# Design review: a minibinder for Desulfonauticus adenosylcobinamide kinase

The target was adenosylcobinamide kinase from Desulfonauticus, an enzyme of cobalamin biosynthesis. Its binding site combined helices and loops, with aromatic and aliphatic side chains alongside charged ones.

Target sequence: MFELVLGGVRSGKSKFALSLLKKEGRRGLIVTAKSLDFNFKRQILQHRKERDKDILVFESGHDLGARIANLPLDLDSLLIEGLDFWFFSIVKLKNKEQILSSFWKNLKNRREHVVLVSSEMSLGFLPVNIDIELVRECGEFNQKLAQLCSKVYLVVAGCPVILKDKEDKENGLF

Starting binder, 79 residues: GLSELELERALNALFFQIVNIAFDIYENNQGASDEELEKIAKKIIRPLAKSKGVYDEEIIEGLEDIAILFLRIYRKENN

Predicted structure:
Amino acid sequence: MFELVLGGVRSGKSKFALSLLKKEGRRGLIVTAKSLDFNFKRQILQHRKERDKDILVFESGHDLGARIANLPLDLDSLLIEGLDFWFFSIVKLKNKEQILSSFWKNLKNRREHVVLVSSEMSLGFLPVNIDIELVRECGEFNQKLAQLCSKVYLVVAGCPVILKDKEDKENGLF
Amino acid sequence: GLSELELERALNALFFQIVNIAFDIYENNQGASDEELEKIAKKIIRPLAKSKGVYDEEIIEGLEDIAILFLRIYRKENN
């Protein structure tokens, strides 16, 4: 089962995503090398101090598919943080499509509960002289993430809003 | 300083700019050492962050580190 959490910088999206992770079992967390949530790493360390909980932390470079492929096979849940930062790290590479193909393949092979975190980049705070092609590519990537996920959340001011939930019996809203 | 909302706006703008800035530095300095590229990135990113009202040293250093990371990825993977 795949879930997606979207939100802006300092929206509380990382805290909410962490709360979706299973409370028991072997839990993995992939952080991209320079997570855009400047407080997220500090939050993980605080939780470990306050609770004797095992979260296995894996740092990833630009080849995130290779990182996913090398994770333990017996994880019960997995959180992948900083997918927006990761996408920015590869968007100008000549081999971007090979890296993306590997990412999608290895991600879809995961059998555990997976929570994906990315930023919503298309809200009306874009800079003057924006690179429109970059904005479109980021939006397409987030659309593909959302298509994979049965549940999608948007976090605004610490409050999650459900954008998609295919497992609920709603009157055709999603 | 900046309000929380103003900081969010500035960081969003800077992230979009850093991708292209790092790529332009990489393309225009093919023969430079990693150390030379890092110096160029710091010369550009630090004043740019301050021009958006970002003066927090930890945040500025984080933005420089992001640009430097992108430069190293481009050099490793595009050459």

Helix 1 of the binder ran from target Arg10 past target Phe88 and Met121 to target Lys92. Helix 3 lay against target Phe38, Leu36, Phe85, His62 and Leu93. All structures and binding outcomes here were computed, and none came from an experiment.

## Variant 1

The binder edits p.Ala13Ile and p.Leu69Asp left the design about as likely to bind as the start, by the model. Ile13 only grazed target Pro127, where alanine had packed. Asp69 lost leucine's contact with target Phe85 and scarcely reached target Lys34. The binder shifted, and new contacts, including a salt bridge to target Arg42, may have compensated.

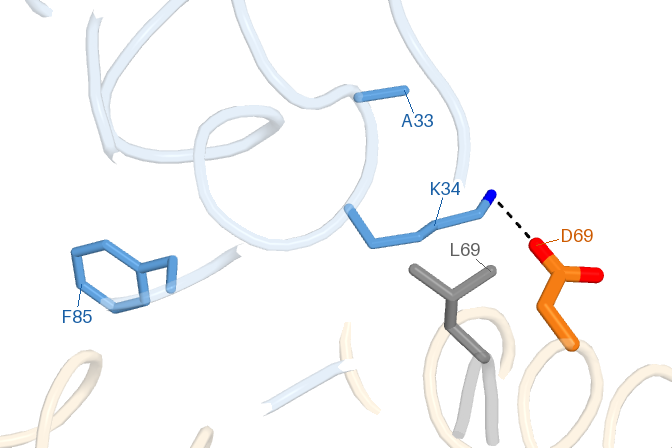
The p.Leu69Asp edit near target Lys34 and Phe85, with the old side chain gray, the new one orange and target residues blue. Dashes in these pictures mark polar contacts in a single prediction; the discussion ignores those that don't recur across predictions.

## Variant 2

With p.Leu7Met and p.Phe15Trp, the model found binding less likely. In helix 1, Leu7 had rested against target Arg10, and Phe15 against target Leu36 and Phe88. No reliable placement emerged, so crowding by the larger tryptophan remained a guess.

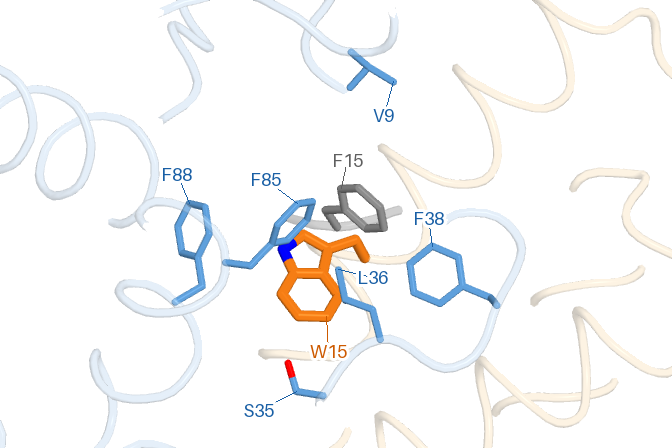
The p.Phe15Trp edit near target Leu36, Phe85 and Phe88.

## Variant 3

Combining p.Glu8Asp and p.Tyr74Arg made predicted binding far less likely. Binder Glu8 had only brushed target Gly8 and Val9, while Tyr74 had leaned on target Lys92. Arginine beside that lysine could have caused repulsion, though the new complex was too uncertain to tell.

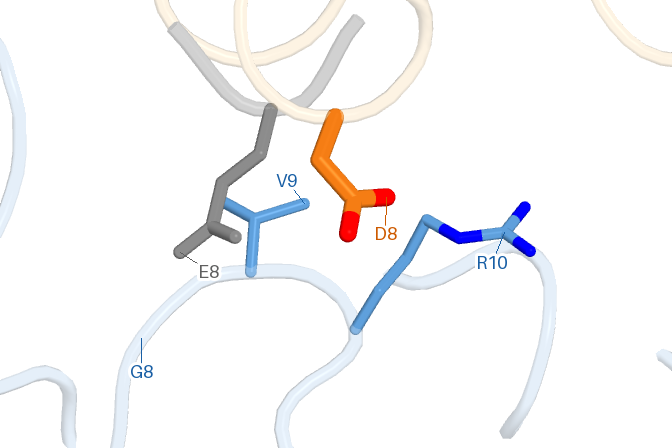
The p.Glu8Asp edit beside target Gly8, Val9 and Arg10.

## Variant 4

The variant carrying p.Asn20Gly and p.Ile73Val was far less likely to bind, by the model, and could not be placed confidently. Glycine removed the amide that had hydrogen-bonded to target Lys92 and Asp131. Valine shortened a side chain that had met target His62 and Leu93. Either loss could have mattered.

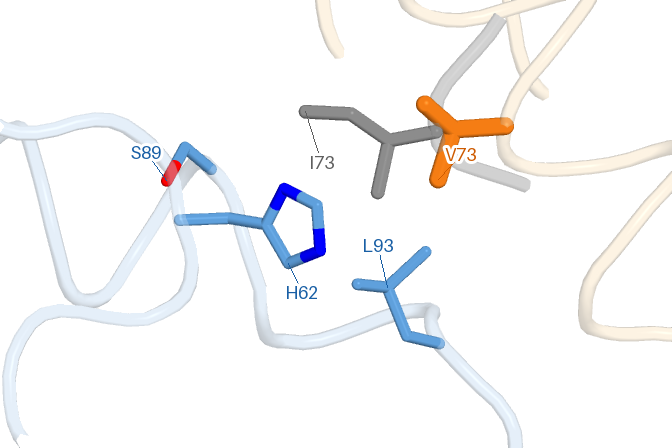
The p.Ile73Val edit near target His62, Ser89 and Leu93.

## Variant 5

The model judged binding far less likely after p.Glu4Arg and p.Phe23Val. The first reversed the charge that had formed a salt bridge with target Arg10, and the second removed a ring lying against target Lys92. Both were plausible costs, but the new contacts were unresolved.

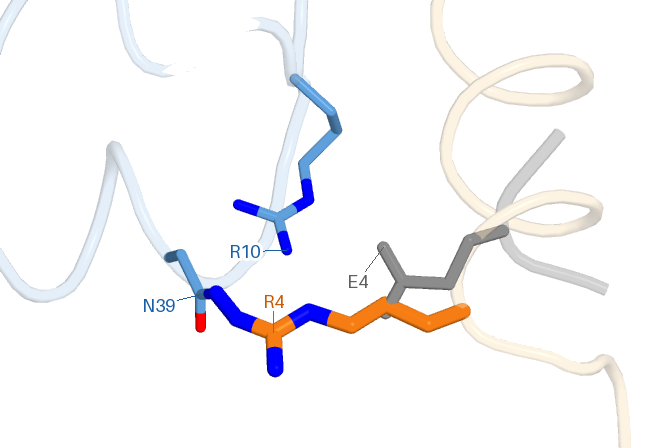
The p.Glu4Arg edit beside target Arg10 and Asn39.

## Variant 6

Together, p.Glu77Val and p.Asn78Glu made modelled binding far less likely. At the end of helix 3, Glu77 had hydrogen-bonded to target His62, and Asn78 to the backbone of target Lys92 and Lys94. Disrupting those bonds may have loosened this end, although no dependable structure was available to check.

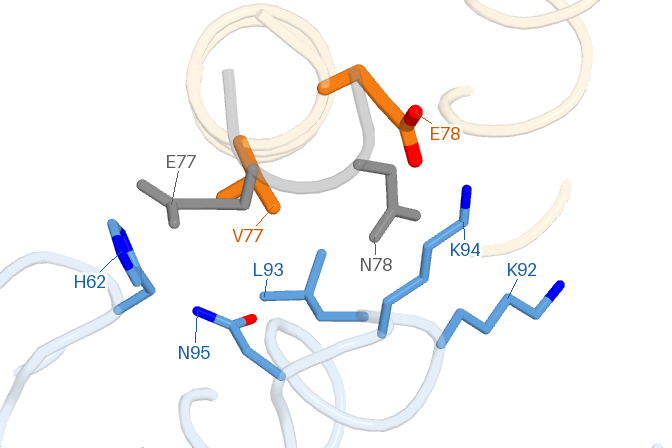
The p.Glu77Val and p.Asn78Glu edits near target His62, Lys92 and Lys94.

## Variant 7

With p.Ala13Met and p.Val19Met, the design was predicted less likely to bind. Binder Ala13 had touched target Pro127, and Val19 had nestled among target Phe88, Lys92 and Leu134. Long methionines may have overfilled these spaces, but the binder's position was uncertain.

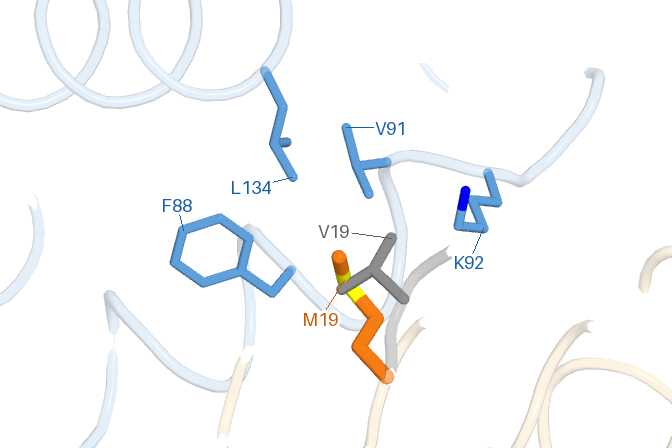
The p.Val19Met edit among target Phe88, Lys92 and Leu134.

## Variant 8

Pairing p.Glu8Gln with p.Asn20Gly lowered the computed likelihood of binding. Binder Gln8 gained packing against target Arg10, but Gly20 lost the hydrogen bonds to target Lys92 and Asp131. Binder Leu69 and Phe70 also left target Phe85. The losses apparently outweighed the gain.

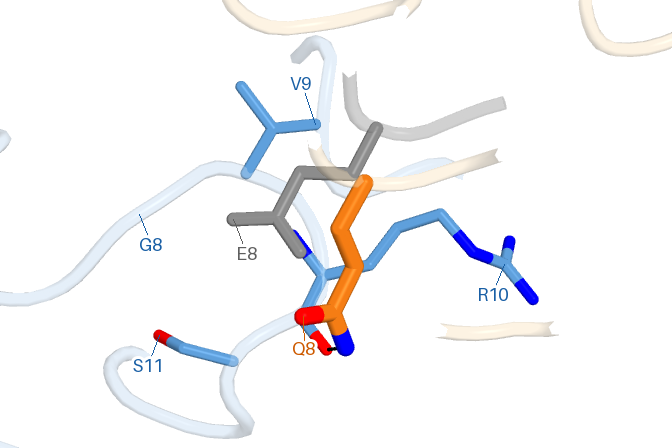
The p.Glu8Gln edit near target Val9 and Arg10.

## Variant 9

With p.Ala13Val and p.Leu69Tyr, the design was far more likely to bind, by the model, and both edits were carried forward. Binder Val13 still met target Pro127, perhaps burying more nonpolar surface. Tyr69 kept leucine's contact with target Lys34, whose long side chain can lie along a ring, but not with target Phe85. Binder Asp65 lost target Lys34. These contacts did not explain so large a gain or show which edit supplied it.

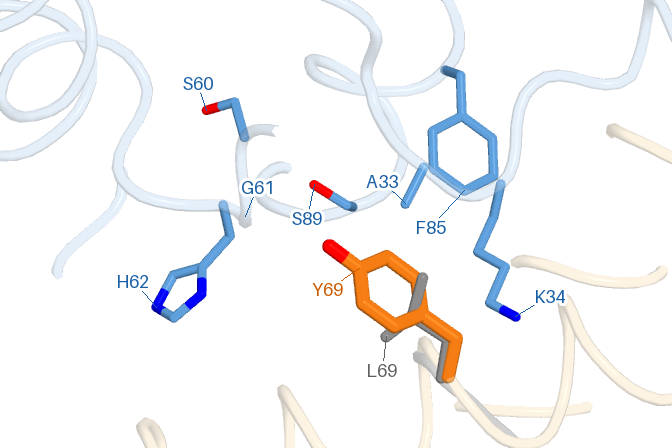
The p.Leu69Tyr edit near target Lys34, His62 and Phe85.

## Variant 10

Against the new best design so far, p.Asn12Ser and p.Ile73Val made predicted binding far less likely. Binder Ser12 lost asparagine's contact with target Met121, while Val73 retained target His62 and Leu93. The binder moved, taking its Phe16 away from target Ile130, Leu134 and Val135, possibly because the shorter side chains seated it differently.

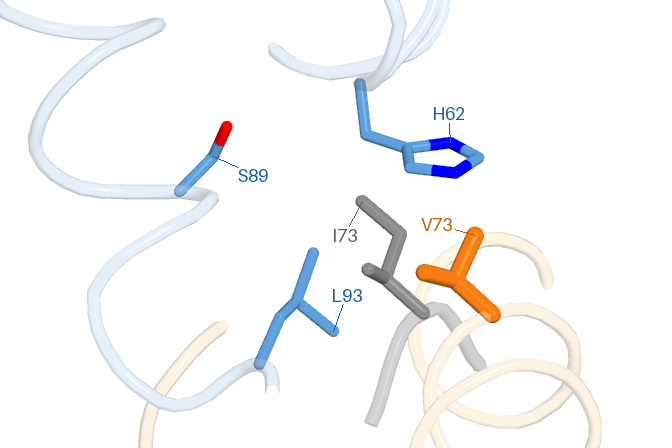
The p.Ile73Val edit beside target His62 and Leu93.

## Variant 11

Binding became far less likely in the model with p.Asn20Gly and p.Ser33Thr. Binder loop position 33 had no lasting target contact before or after. That pointed to the lost hydrogen bonds with target Lys92 and Asp131, consistent with both earlier variants containing Gly20.

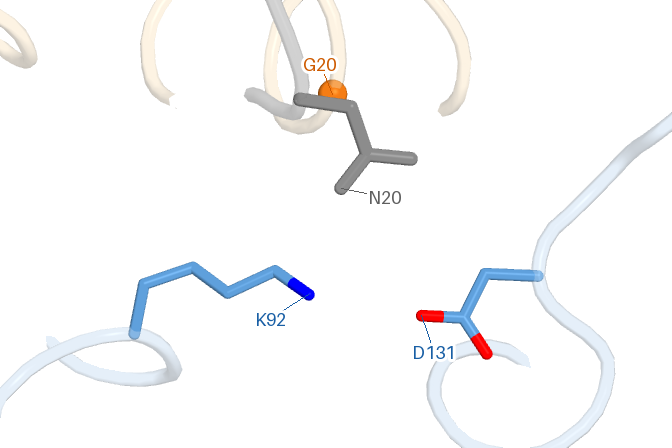
The p.Asn20Gly edit near target Lys92 and Asp131.

## Variant 12

The edits p.Arg9Tyr and p.Phe16Glu left the design far less likely to bind, by the model. Binder Tyr9 skimmed the loop around target Leu126, where arginine had made no stable contact. Glu16 kept target Met121 and Ile130 but lost target Phe88, Leu134, Val135 and Cys138. A charge in this hydrophobic pocket was probably costly.

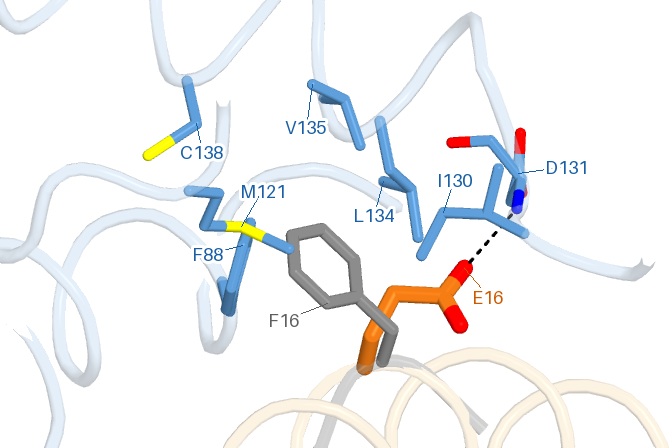
The p.Phe16Glu edit among target Phe88, Met121, Ile130 and Leu134.

## Variant 13

After p.Phe16Leu and p.Glu77Ile, predicted binding was about as likely as before, and neither edit was kept. Binder Leu16 held most of phenylalanine's contacts. Ile77 gave up hydrogen bonds to target His62 and Asn95 but still rested on target His62 and Leu93. Nonpolar packing seemed adequate at both positions.

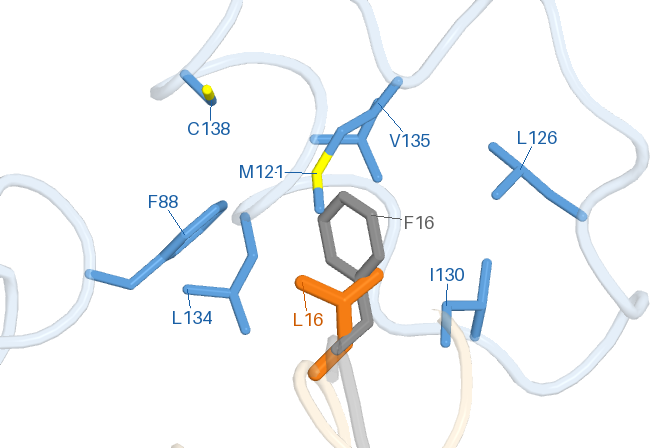
The p.Phe16Leu edit among target Phe88, Met121, Ile130 and Leu134.

## Variant 14

The model rated the variant with p.Glu8Met and p.Val13Leu less likely to bind. Binder Met8 kept target Val9 but lost target Gly8, and Leu13 met target Pro127 as valine had. Such small contact changes left the decline unexplained.

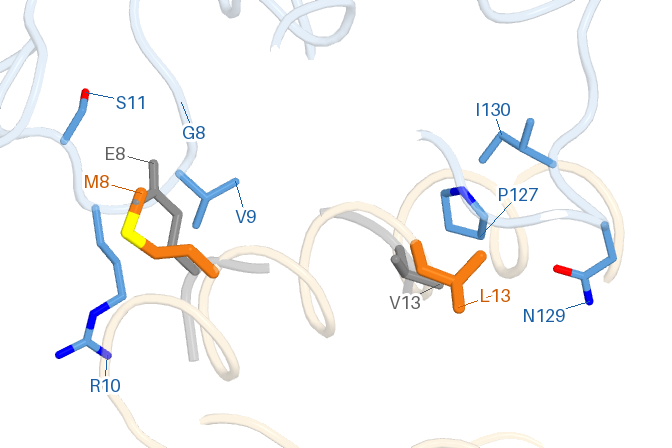
The p.Glu8Met and p.Val13Leu edits near target Val9 and Pro127.

## Variant 15

Introducing p.Glu8Gln and p.Phe70Trp made modelled binding less likely. Binder Gln8 lost the packing against target Gly8 and Val9, while Trp70 exchanged target Phe88 for His62. The binder shifted, and its Phe16 again left target Ile130, Leu134 and Val135, perhaps in response to the bulkier ring.

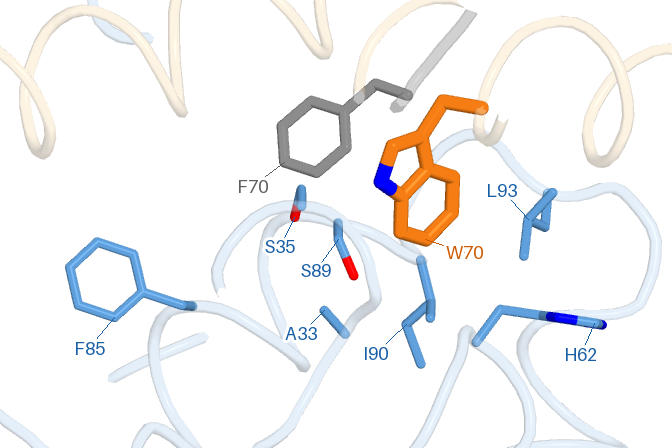
The p.Phe70Trp edit near target His62, Phe85 and Ser89.

## Variant 16

Introducing p.Phe16Ile and p.Ile59Leu made the design more likely to bind, by the model, and it became the best design so far. Binder Ile16 kept only target Met121, Ile130 and Leu134, while Leu59 touched target Phe38 as isoleucine had. Better shape matching may have outweighed the lost contacts, but neither edit was tested alone.

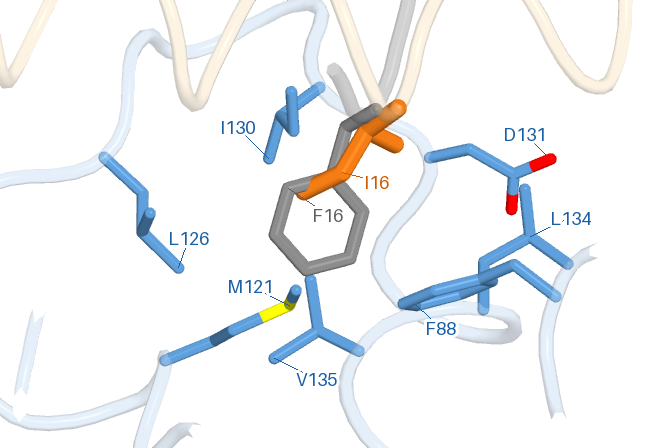
The p.Phe16Ile edit among target Met121, Ile130 and Leu134.

## Variant 17

The predicted likelihood of binding hardly changed with p.Gln30Lys and p.Glu64Gln, which were not retained. Neither binder position engaged the target steadily before or after. Binder Tyr69 lost target Lys34, suggesting that this contact was dispensable.

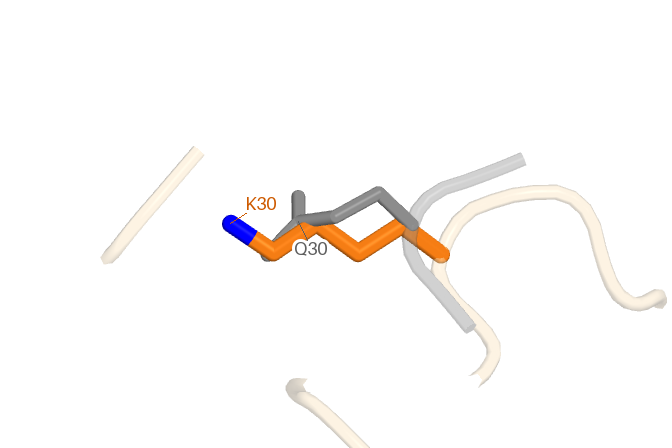
The p.Gln30Lys edit, with no target residue near enough to draw.

## Variant 18

With p.Phe23Glu and p.Asn78Val, the model found binding far less likely and gave no trustworthy arrangement. Glutamate removed the ring lying against target Lys92, and valine's side chain could not hydrogen-bond to the backbone of target Lys92 and Lys94. Both may have weakened the hold on that loop.

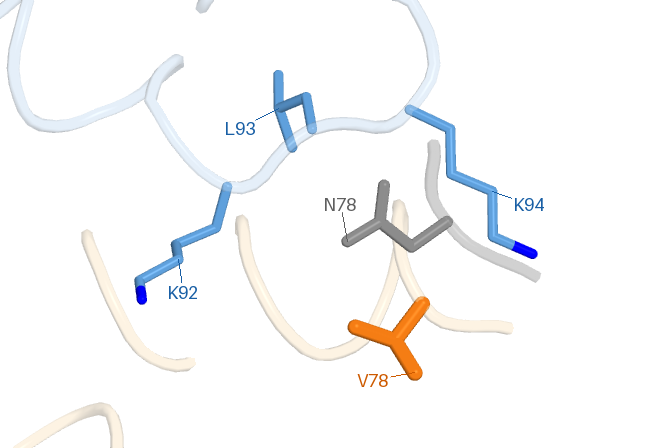
The p.Asn78Val edit beside target Lys92, Leu93 and Lys94.

## The resulting design and what the predictions favored

The best design overall was variant 16, carrying p.Ala13Val, p.Phe16Ile, p.Ile59Leu and p.Leu69Tyr. By the model, it was far more likely to bind than the start, with a confidently predicted interface.

Final sequence: GLSELELERALNVLFIQIVNIAFDIYENNQGASDEELEKIAKKIIRPLAKSKGVYDEELIEGLEDIAIYFLRIYRKENN

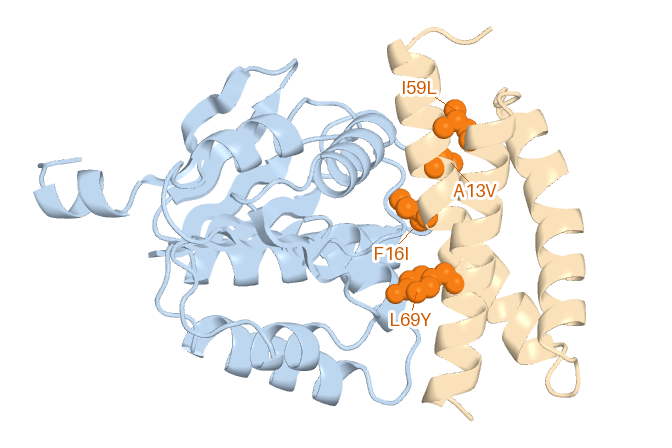
The final complex, with the target pale blue, the binder pale orange and side chains changed from the start as orange spheres.

On binder helix 1, the predictions favored compact valines at position 13, against target Pro127, and position 19, against target Phe88. They also favored a hydrophobic residue at 16, facing target Met121, Ile130 and Leu134, and Asn20 linking target Lys92 and Asp131. Binder Glu4 and Glu8 formed salt bridges with target Arg10.

On helix 3, the favored design placed Leu59 on target Phe38, Tyr69 and Phe70 around target Phe85, Ile73 against target Leu93, and the Asn78 amide on the target's backbone.

Because edits came in pairs, individual preferences remained inferences. The predictions argued against a charge at binder position 16, glycine at 20, tryptophan at 15 or 70, valine at 73, and replacing binder Phe23, Tyr74 or Asn78 around target Lys92.